The binder, an antibody Fv, covers a patch of its target where an arginine-bearing loop lies beside helices rich in acidic residues. The target is a transposase-associated domain-containing protein from Lamiales.

Target sequence: MDKSWMCLADRRLPEYEDGVKNFLDFAYYSKQGSDKIRCPCKKCNNVCLRSRDNVEADLLEYGILQSYITWMLHGEEIDDSSNEKLDSDPLDGNDEGDE

Starting heavy chain (HC) and light chain (LC) variable domains: VH: EVKLEESGGGLVQPGGSMKLSCVASGFTFSDYYMNWVRQSPEKGLDWVAEILTDSDSSVTHYAESVKGRFTISRDDSKNSVYLQMNNLRPEDTGIYYCTPETLSEDYWGQGTLVTVSA VL: DVVMTQTPLSLPVSLGDQASISCRSSQSLLSRFAPYRRHWFLQKPGQSPKLLIYKASSLASGVPERFSGSGSGTDFTLKISRVEAEDLGVYFCSQTSSGTWTFGGGTKLEIK

Computed backbone of the complex, before any changes:
């Protein structure tokens, strides 16, 4: 997944705005927009739980954490770097902490 | 509480130079794009310049009317933004505000008056 | 170059009247995020501008419900359902984009 948009200094560029949309589509794949997720903006720092619209606004205003390169708290899996076997990890599509 | 204090304005002759300063408090200054906006009775509100965050502090933008004459800079360790104004013209007269770009809030100081007159 | 055309330039009212102020951008922001960059400000005599409406239609903190914002494309409108004395002053619309911030010319809301 291309995440080069996360480092853009100007968050009004189409590339950043498209990146925000792609993050939210990924994080909300199996969720409703009213469900709360951890907000990865620089202000919330993956601590605050917020709805889709609020996370969108926060990412536009404050910017995404540039160090948050693997979206593990939003369901992104880490491939085993040894890569000699496939482990089936459950996707965390049910983030119970959001409620 | 957010505070913005502009300073450095005054009377200057055409062709002169002046440096404005703005000191901010009450928010994480390094996370915000900073702008200078000026106001005169004849021209209303008129955006002057912006400087993006410190991860790429060389990224600046200027209104066409001030390009080549004005330079915006910031010092995040002092929570400050500056406007160096050179080759001033009478049309640069106005109250100069610094303000962060926000989407849901706004913060403005009292402004500092710049008068360019012979 | 984006030009914001704001009408009327002066709007005389009696207290309790409805008021409507229009703003037109010479360039539509077609991004789905364009509403986030459209604001309305009020400047009272002797004061700095203050945000009234952000995201085209959302009321800023402390702004009374008699204010509303609407619009799409190139046209947006500020309405006041019943003008009060504290509402008098100059109203500005604005729009931001990468590398520019554009204001309307202002509308003076004043007593008839």
């Amino acid at each position: 997944m291309d995440k080069s948009w996360m480092c853009l200094a100007d968050r009004r560029l189409p590339e950043y705005e498209d990146g925000v949309k792609n993050f939210l589509d990924f994080a909300y794949y199996s969720k409703q927009g009213s469900d709360k997720i951890r907000c990865p903006c620089k202000k919330c720092n993956n601590v605050c739980l917020r709805s889709r619209d609020n996370v969108e606004a926060d990412l536009l205003e404050y910017g995404i954490l540039q160090s948050y390169i693997t979206w593990m708290l939003h369901g992104e899996e880490i491939d085993d770097s040894s890569n000699e076997k496939l482990d089936s990890d459950p996707l965390d599509g049910n983030d119970e902490g959001d409620e | 509480e957010v505070k913005l204090e502009e300073s450095g304005g005054g009377l200057v002759q055409p062709g002169g130079s002046m440096k404005l300063s703005c000191v901010a408090s009450g928010f994480t200054f390094s996370d915000y794009y900073m702008n200078w906006v000026r106001q005169s009775p004849e021209k209303g509100l008129d955006w002057v310049a912006e400087i993006l965050t410190d991860s790429d502090s060389s990224v600046t933008h200027y209104a066409e009317s001030v390009k080549g004459r004005f330079t915006i800079s910031r010092d995040d360790s002092k929570n400050s933004v500056y406007l160096q104004m050179n080759n001033l013209r009478p049309e640069d007269t106005g109250i100069y505000y610094c303000t962060p770009e926000t989407l849901s809030e706004d913060y403005w100081g009292q402004g500092t008056l710049v008068t360019v007159s012979a | 170059d984006v030009v914001m055309t704001q009408t009327p330039l002066s709007l005389p009212v009696s207290l309790g009247d409805q008021a409507s102020i229009s703003c037109r951008s010479s360039q539509s922001l077609l991004s789905r995020f364009a509403p986030y960059r459209r604001h309305w400000f009020l400047q009272k005599p002797g004061q700095s501008p203050k945000l009234l409406i952000y995201k085209a239609s959302s009321l800023a903190s402390g702004v009374p419900e008699r204010f509303s914002g609407s619009g799409s494309g190139t046209d947006f409108t500020l309405k006041i359902s019943r003008v009060e004395a504290e509402d008098l002053g100059v109203y500005f619309c604005s729009q931001t984009s990468s590398g520019t911030w554009t204001f309307g010319g202002g509308t003076k809301l004043e007593i008839k």

All structures, and the effect of each change on the interface, are computed rather than measured. Numbering is sequential along each chain. Each mutant is made from and compared with the baseline, the best design so far, which is initially the starting antibody.

## LC Ser97 to Gln

What happens when Ser97 in CDR-L3 becomes a longer polar residue, glutamine?

Prediction: The replacement is tolerated, with essentially no change, and the baseline stays. The backbone of Ser97 hydrogen-bonds to target Arg12, whereas Gln97 only grazes that residue, suggesting that this bond matters little.

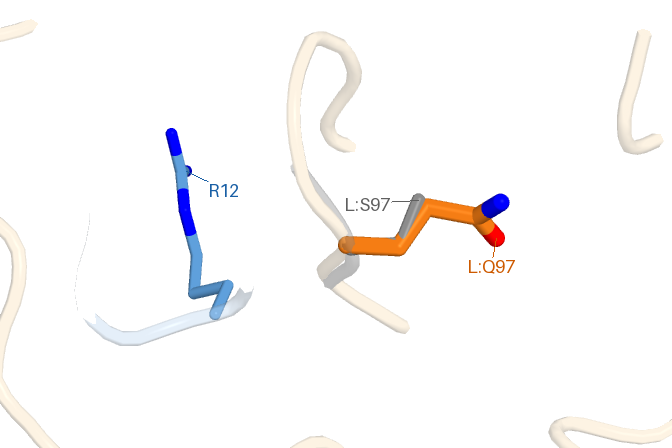
LC Ser97 to Gln beside target Arg12, with the old side chain in gray, the new one in orange and the target in blue. In every panel, a dashed line is a polar contact in that particular model; the description keeps to bonds found in a majority of the models.

## HC Leu52 to Lys

How does lysine fare in place of Leu52 in CDR-H2?

Prediction: The mutant is expected to be a weaker binder. Leu52 rests against target Ala9 and Asp10. Lysine might seem a natural partner for that aspartate, but the antibody can no longer be placed reliably on the target. Leucine's nonpolar fit may count for more than an opposite charge.

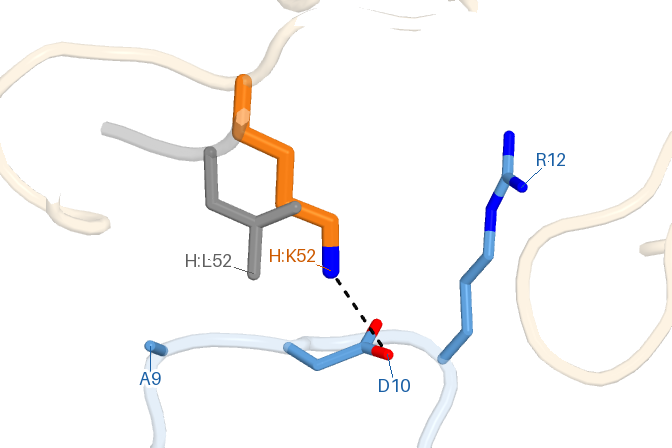
HC Leu52 to Lys, with target Ala9, Asp10 and Arg12.

## LC Ser97 to Tyr

What does an aromatic tyrosine do at LC position 97?

Prediction: This mutant comes out behind. The baseline has a backbone hydrogen bond from here to target Arg12, while the mutant has no dependable binding arrangement. Since glutamine is tolerated, the trouble may be the ring's rigid bulk.

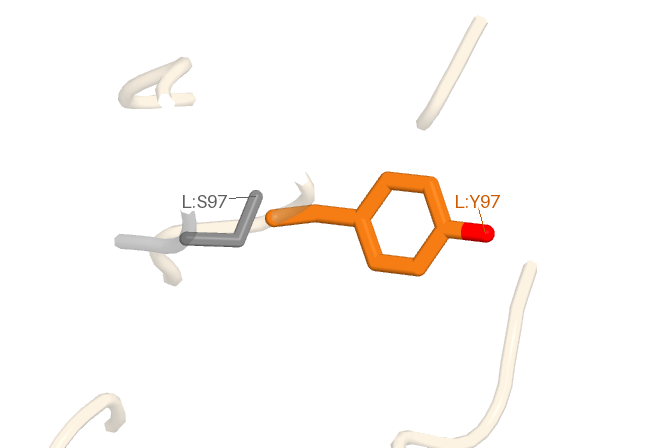
LC Ser97 to Tyr laid onto the baseline pose, with no target residue near enough to draw.

## HC Tyr33 to Glu

What if Tyr33 in CDR-H1, next to the target's arginines, becomes glutamate?

Prediction: Modelled affinity decreases. Tyr33 lies against target Arg11 and Arg12 and hydrogen-bonds to the backbone of Ala9 and Arg11. With glutamate, the pose is uncertain. A carboxylate offers complementary charge, but probably cannot stand in for a broad ring and a hydroxyl that can donate a hydrogen bond.

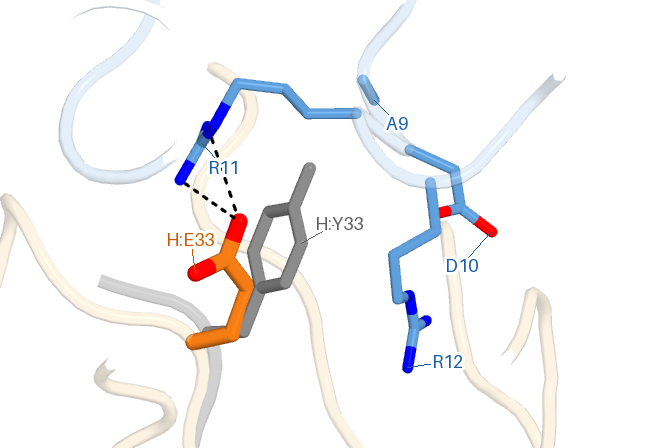
HC Tyr33 to Glu, with target Ala9, Asp10, Arg11 and Arg12.

## LC Phe33 to Leu

How does leucine compare with Phe33 in CDR-L1?

Prediction: The replacement is expected to be damaging. Phe33 nestles against target Glu17, Glu56 and Leu60, and the leucine mutant finds no convincing position on the target. Leucine is hydrophobic too, so the ring's size and flat shape seem to matter.

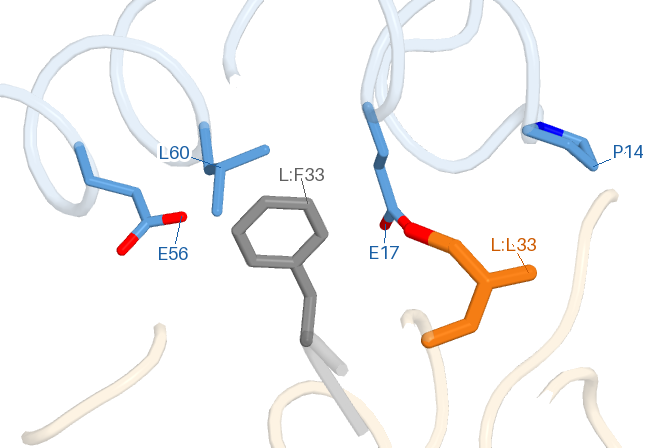
LC Phe33 to Leu, with target Pro14, Glu17, Glu56 and Leu60.

## LC Arg37 to Leu

What follows from exchanging Arg37 in CDR-L1 for leucine?

Prediction: Computed affinity decreases. Arg37 lies alongside target Arg12 and forms a salt bridge with target Glu17. Leucine has neither the reach nor the charge for that bridge, which may be why the modelled complex becomes unreliable.

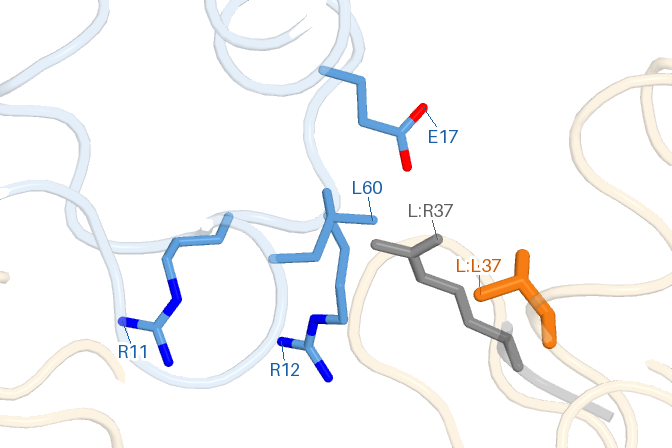
LC Arg37 to Leu laid onto the baseline pose, with target Arg11, Arg12, Glu17 and Leu60.

## HC Leu52 to Ile

What is the effect of turning HC Leu52 into its isomer, isoleucine?

Prediction: A weaker binder is expected. Leucine's contact with target Ala9 and Asp10 gives way to an uncertain pose. Isoleucine is similarly nonpolar but branches nearer the backbone. Together with the lysine mutant, this suggests a preference for leucine's particular shape.

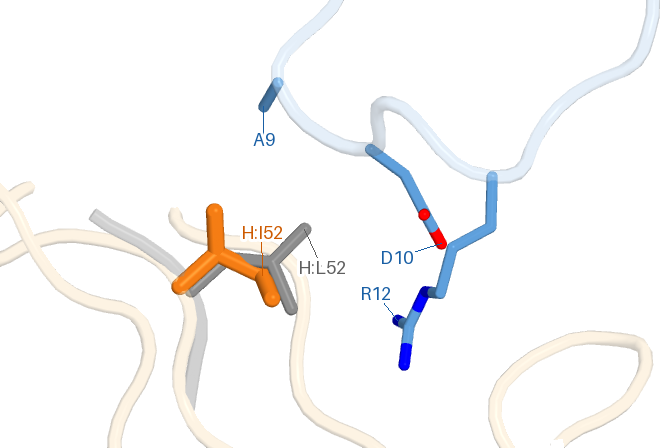
HC Leu52 to Ile laid onto the baseline pose, with target Ala9, Asp10 and Arg12.

## LC Arg37 to Ile

How does isoleucine do in place of LC Arg37?

Prediction: It comes out behind, and the starting design remains the baseline. Arginine's contact with target Arg12 and salt bridge to Glu17 are again exchanged for a poorly defined complex. Both nonpolar replacements point to a need for length and positive charge.

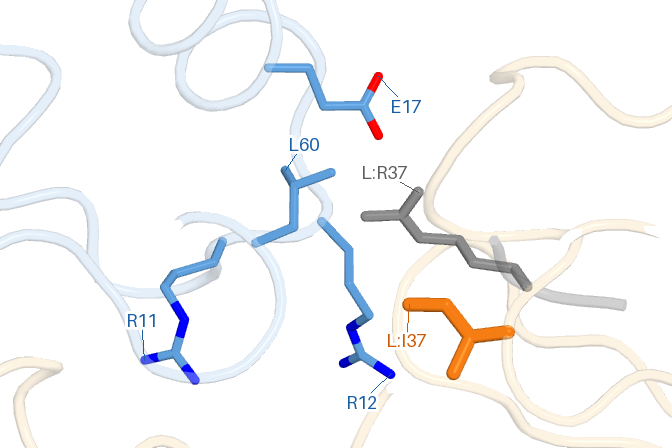
LC Arg37 to Ile, with target Arg11, Arg12, Glu17 and Leu60.

## HC Thr53 to Asp

What happens when Thr53 in CDR-H2 becomes a negatively charged aspartate?

Prediction: Modelled affinity increases greatly, and this mutant becomes the baseline. Thr53 has no lasting contact with the target, whereas Asp53 forms salt bridges with target Arg11 and Lys42. The gain plausibly comes from pairing with these basic loop residues without giving up an existing contact.

Elsewhere, LC Arg32 settles against target Glu17 and LC Phe33 against target Val20, although HC Glu105 comes near the like charge of target Glu61.

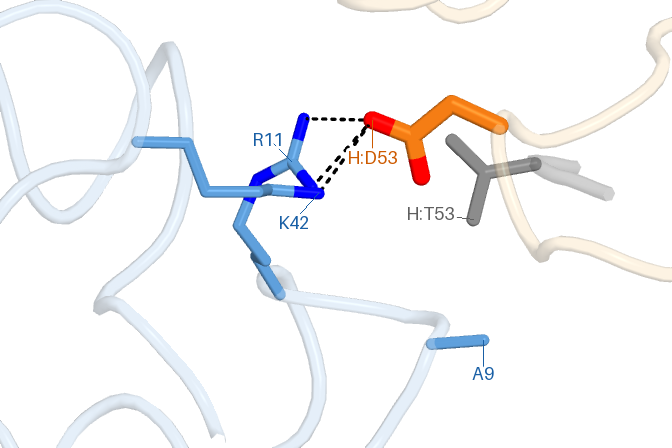
HC Thr53 to Asp, with target Ala9, Arg11 and Lys42.

## HC Thr102 to His

What does histidine do in place of Thr102 in CDR-H3?

Prediction: The mutant is expected to bind more weakly. Thr102 only brushes target Glu61, and His102 hydrogen-bonds to it. However, the backbone of HC Leu103 loses its own hydrogen bond to Glu61, and LC Arg32 no longer rests on target Glu17. The new bond appears to cost more than it brings.

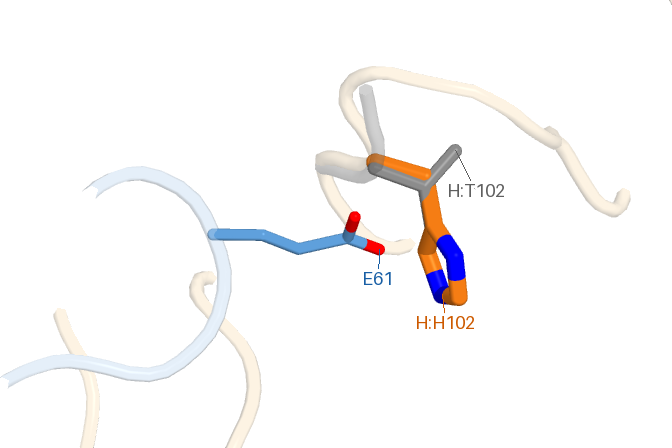
HC Thr102 to His, with target Glu61.

## LC Ser98 to Ala

How does the design respond when Ser98 in CDR-L3 becomes alanine?

Prediction: Computed affinity decreases. Ser98 hydrogen-bonds to target Asp10, while alanine, lacking the hydroxyl, leans on target Arg12. HC Ser104 gains a hydrogen bond to target Glu61, but HC Asp53 loses its salt bridges to target Arg11 and Lys42, and LC Arg32 its packing against target Glu17. The hydroxyl may help align the target loop with the antibody.

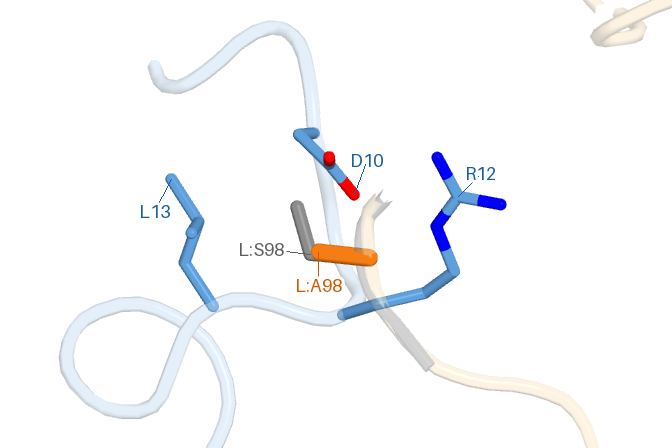
LC Ser98 to Ala, with target Asp10, Arg12 and Leu13.

## HC Ser104 to Gly

What if Ser104 in CDR-H3 becomes glycine?

Prediction: The replacement is expected to be damaging. In this baseline Ser104 makes only glancing contact with target Glu61, and glycine makes no consistent contact. LC Arg37 gains a hydrogen bond to the backbone of target Arg11, but HC Asp53 loses its bridge to target Lys42. LC Arg32 also loses its packing against target Glu17 and its proximity to the like charge of Lys21. The small local change hardly explains the result, though glycine's flexibility might shift the wider interface.

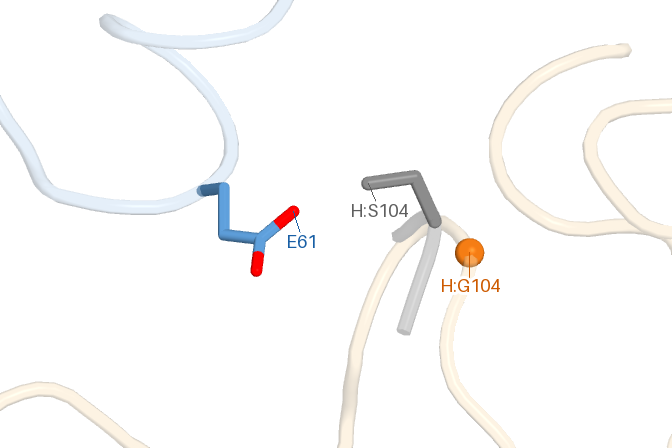
HC Ser104 to Gly, with target Glu61.

## HC Tyr33 to Glu, with Asp53 present

How does glutamate at HC position 33 fare now that the baseline carries HC Asp53?

Prediction: It comes out far behind. Without tyrosine's hydrogen bonds to the backbone of target Ala9 and Arg11, and its ring against Arg11 and Arg12, no trustworthy pose emerges. Asp53 apparently cannot compensate, and the value of an acid near this loop seems to depend on what it replaces.

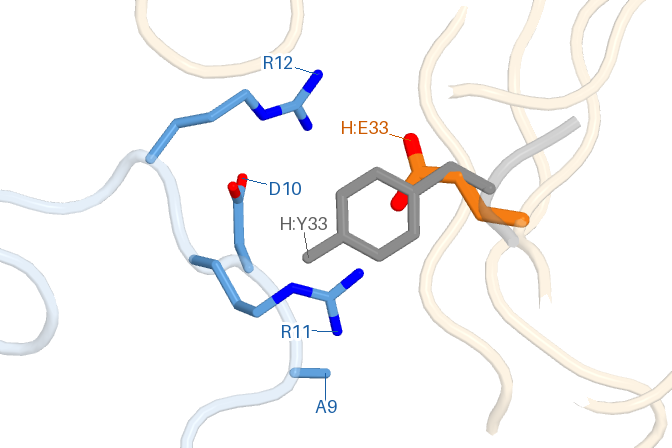
HC Tyr33 to Glu laid onto the baseline pose, with target Ala9, Asp10, Arg11 and Arg12.

## HC Asp31 to Tyr

What comes of replacing Asp31 in CDR-H1 with tyrosine?

Prediction: A stronger binder is expected, and Tyr31 joins Asp53 in the baseline. Asp31 scarcely reaches target Arg11, while Tyr31 lies against target Lys43 and Tyr62. A ring suits both lysine's hydrocarbon stem and another aromatic residue, so the added packing probably accounts for the gain.

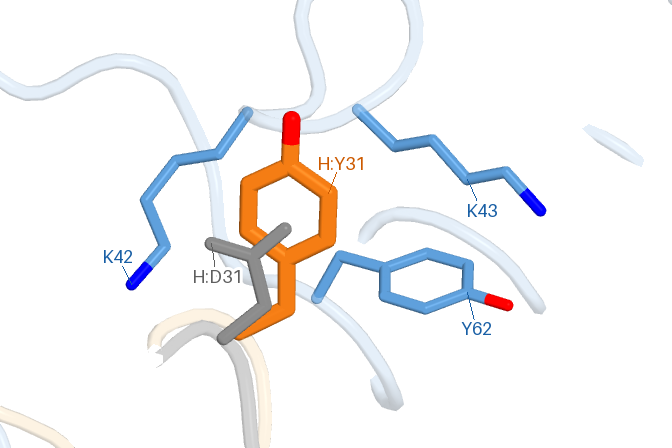
HC Asp31 to Tyr, with target Lys42, Lys43 and Tyr62.

## HC Ser104 to Arg

What does a long, positively charged arginine do at HC position 104?

Prediction: The replacement is expected to be advantageous and is carried into the baseline. Where serine just skims target Glu61, Arg104 forms salt bridges with Asp58 and Glu61 and rests against Ala57 on the target's acidic helix. These gains seem to outweigh the nearby positive charge of target Arg50 and the loss of the LC Ser97 backbone bond to target Arg12. Reach and charge would also explain why arginine helps where glycine does not.

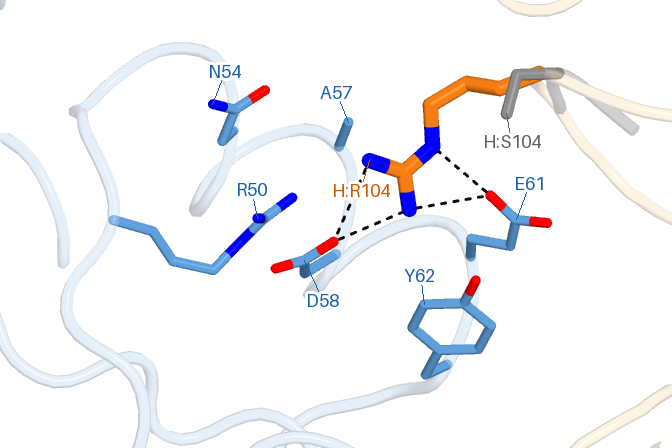
HC Ser104 to Arg, with target Arg50, Asn54, Ala57, Asp58, Glu61 and Tyr62.

## HC Tyr32 to Phe

What happens when Tyr32 in CDR-H1 becomes phenylalanine?

Prediction: Modelled affinity is about unchanged, so the baseline keeps tyrosine. Either ring sits against target Tyr62, suggesting that the hydroxyl is dispensable. HC Tyr31 gains a hydrogen bond to the backbone of target Lys42, without evident benefit.

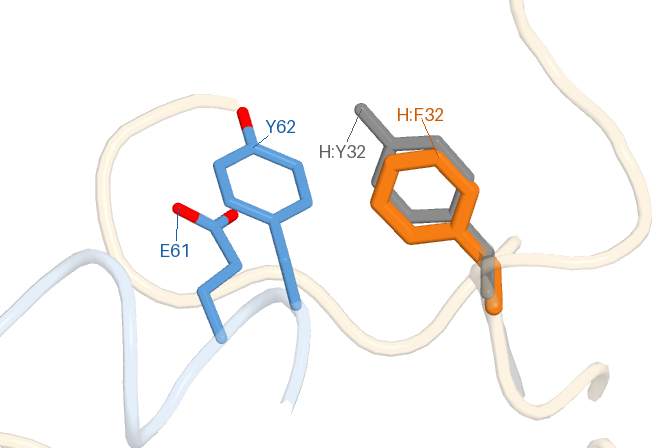
HC Tyr32 to Phe, with target Glu61 and Tyr62.

## What does this target want from a binder?

The best design combines HC Asp31 to Tyr, Thr53 to Asp and Ser104 to Arg. It comes out far ahead of the start in the prediction, with a confidently modelled interface.

Its sequence: VH: EVKLEESGGGLVQPGGSMKLSCVASGFTFSYYYMNWVRQSPEKGLDWVAEILDDSDSSVTHYAESVKGRFTISRDDSKNSVYLQMNNLRPEDTGIYYCTPETLREDYWGQGTLVTVSA VL: DVVMTQTPLSLPVSLGDQASISCRSSQSLLSRFAPYRRHWFLQKPGQSPKLLIYKASSLASGVPERFSGSGSGTDFTLKISRVEAEDLGVYFCSQTSSGTWTFGGGTKLEIK

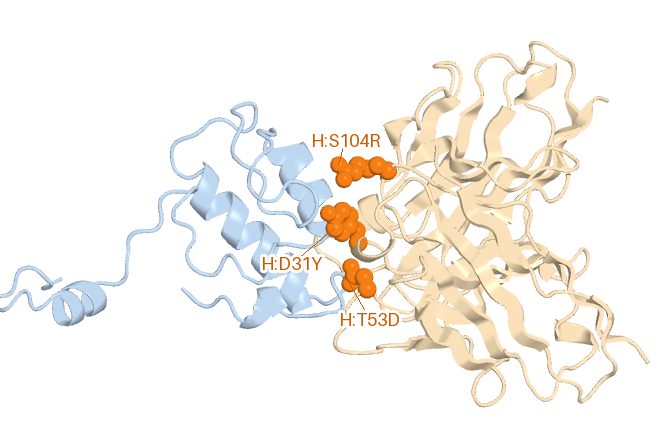
The whole final complex, with the target in pale blue, the binder in pale orange and the side chains changed from the start as orange spheres.

At the target loop from Ala9 to Arg12, the predictions favor a shaped fit: the ring and hydroxyl of HC Tyr33, leucine at HC position 52 and the small hydroxyl of LC Ser98. HC Glu50 and Glu101 pair with target Arg12, though neither is varied here. Aspartate at HC position 53 brings the largest predicted gain, but its salt bridges are not among the final model's steady contacts, so the reason remains tentative.

Along the acidic helices, the predictions favor long positive side chains, with LC Arg37 facing target Glu17 and HC Arg104 facing target Asp58 and Glu61. They also favor aromatic rings, with LC Phe33 against target Leu60 and its neighbors, and HC Tyr31 against target Lys43 and Tyr62. Tyrosine or phenylalanine serves at HC position 32, and serine or glutamine at LC position 97.

The predictions disfavor trading the packing of HC Tyr33 or Leu52 for charge alone, making LC Arg37 nonpolar, or assuming that one hydrophobic residue can replace another at HC 52 or LC 33. They also count against tyrosine at LC 97, histidine at HC 102 and glycine at HC 104. Every predicted gain here comes from giving a lightly engaged position a side chain suited to the nearby target surface while keeping the main contact residues in place.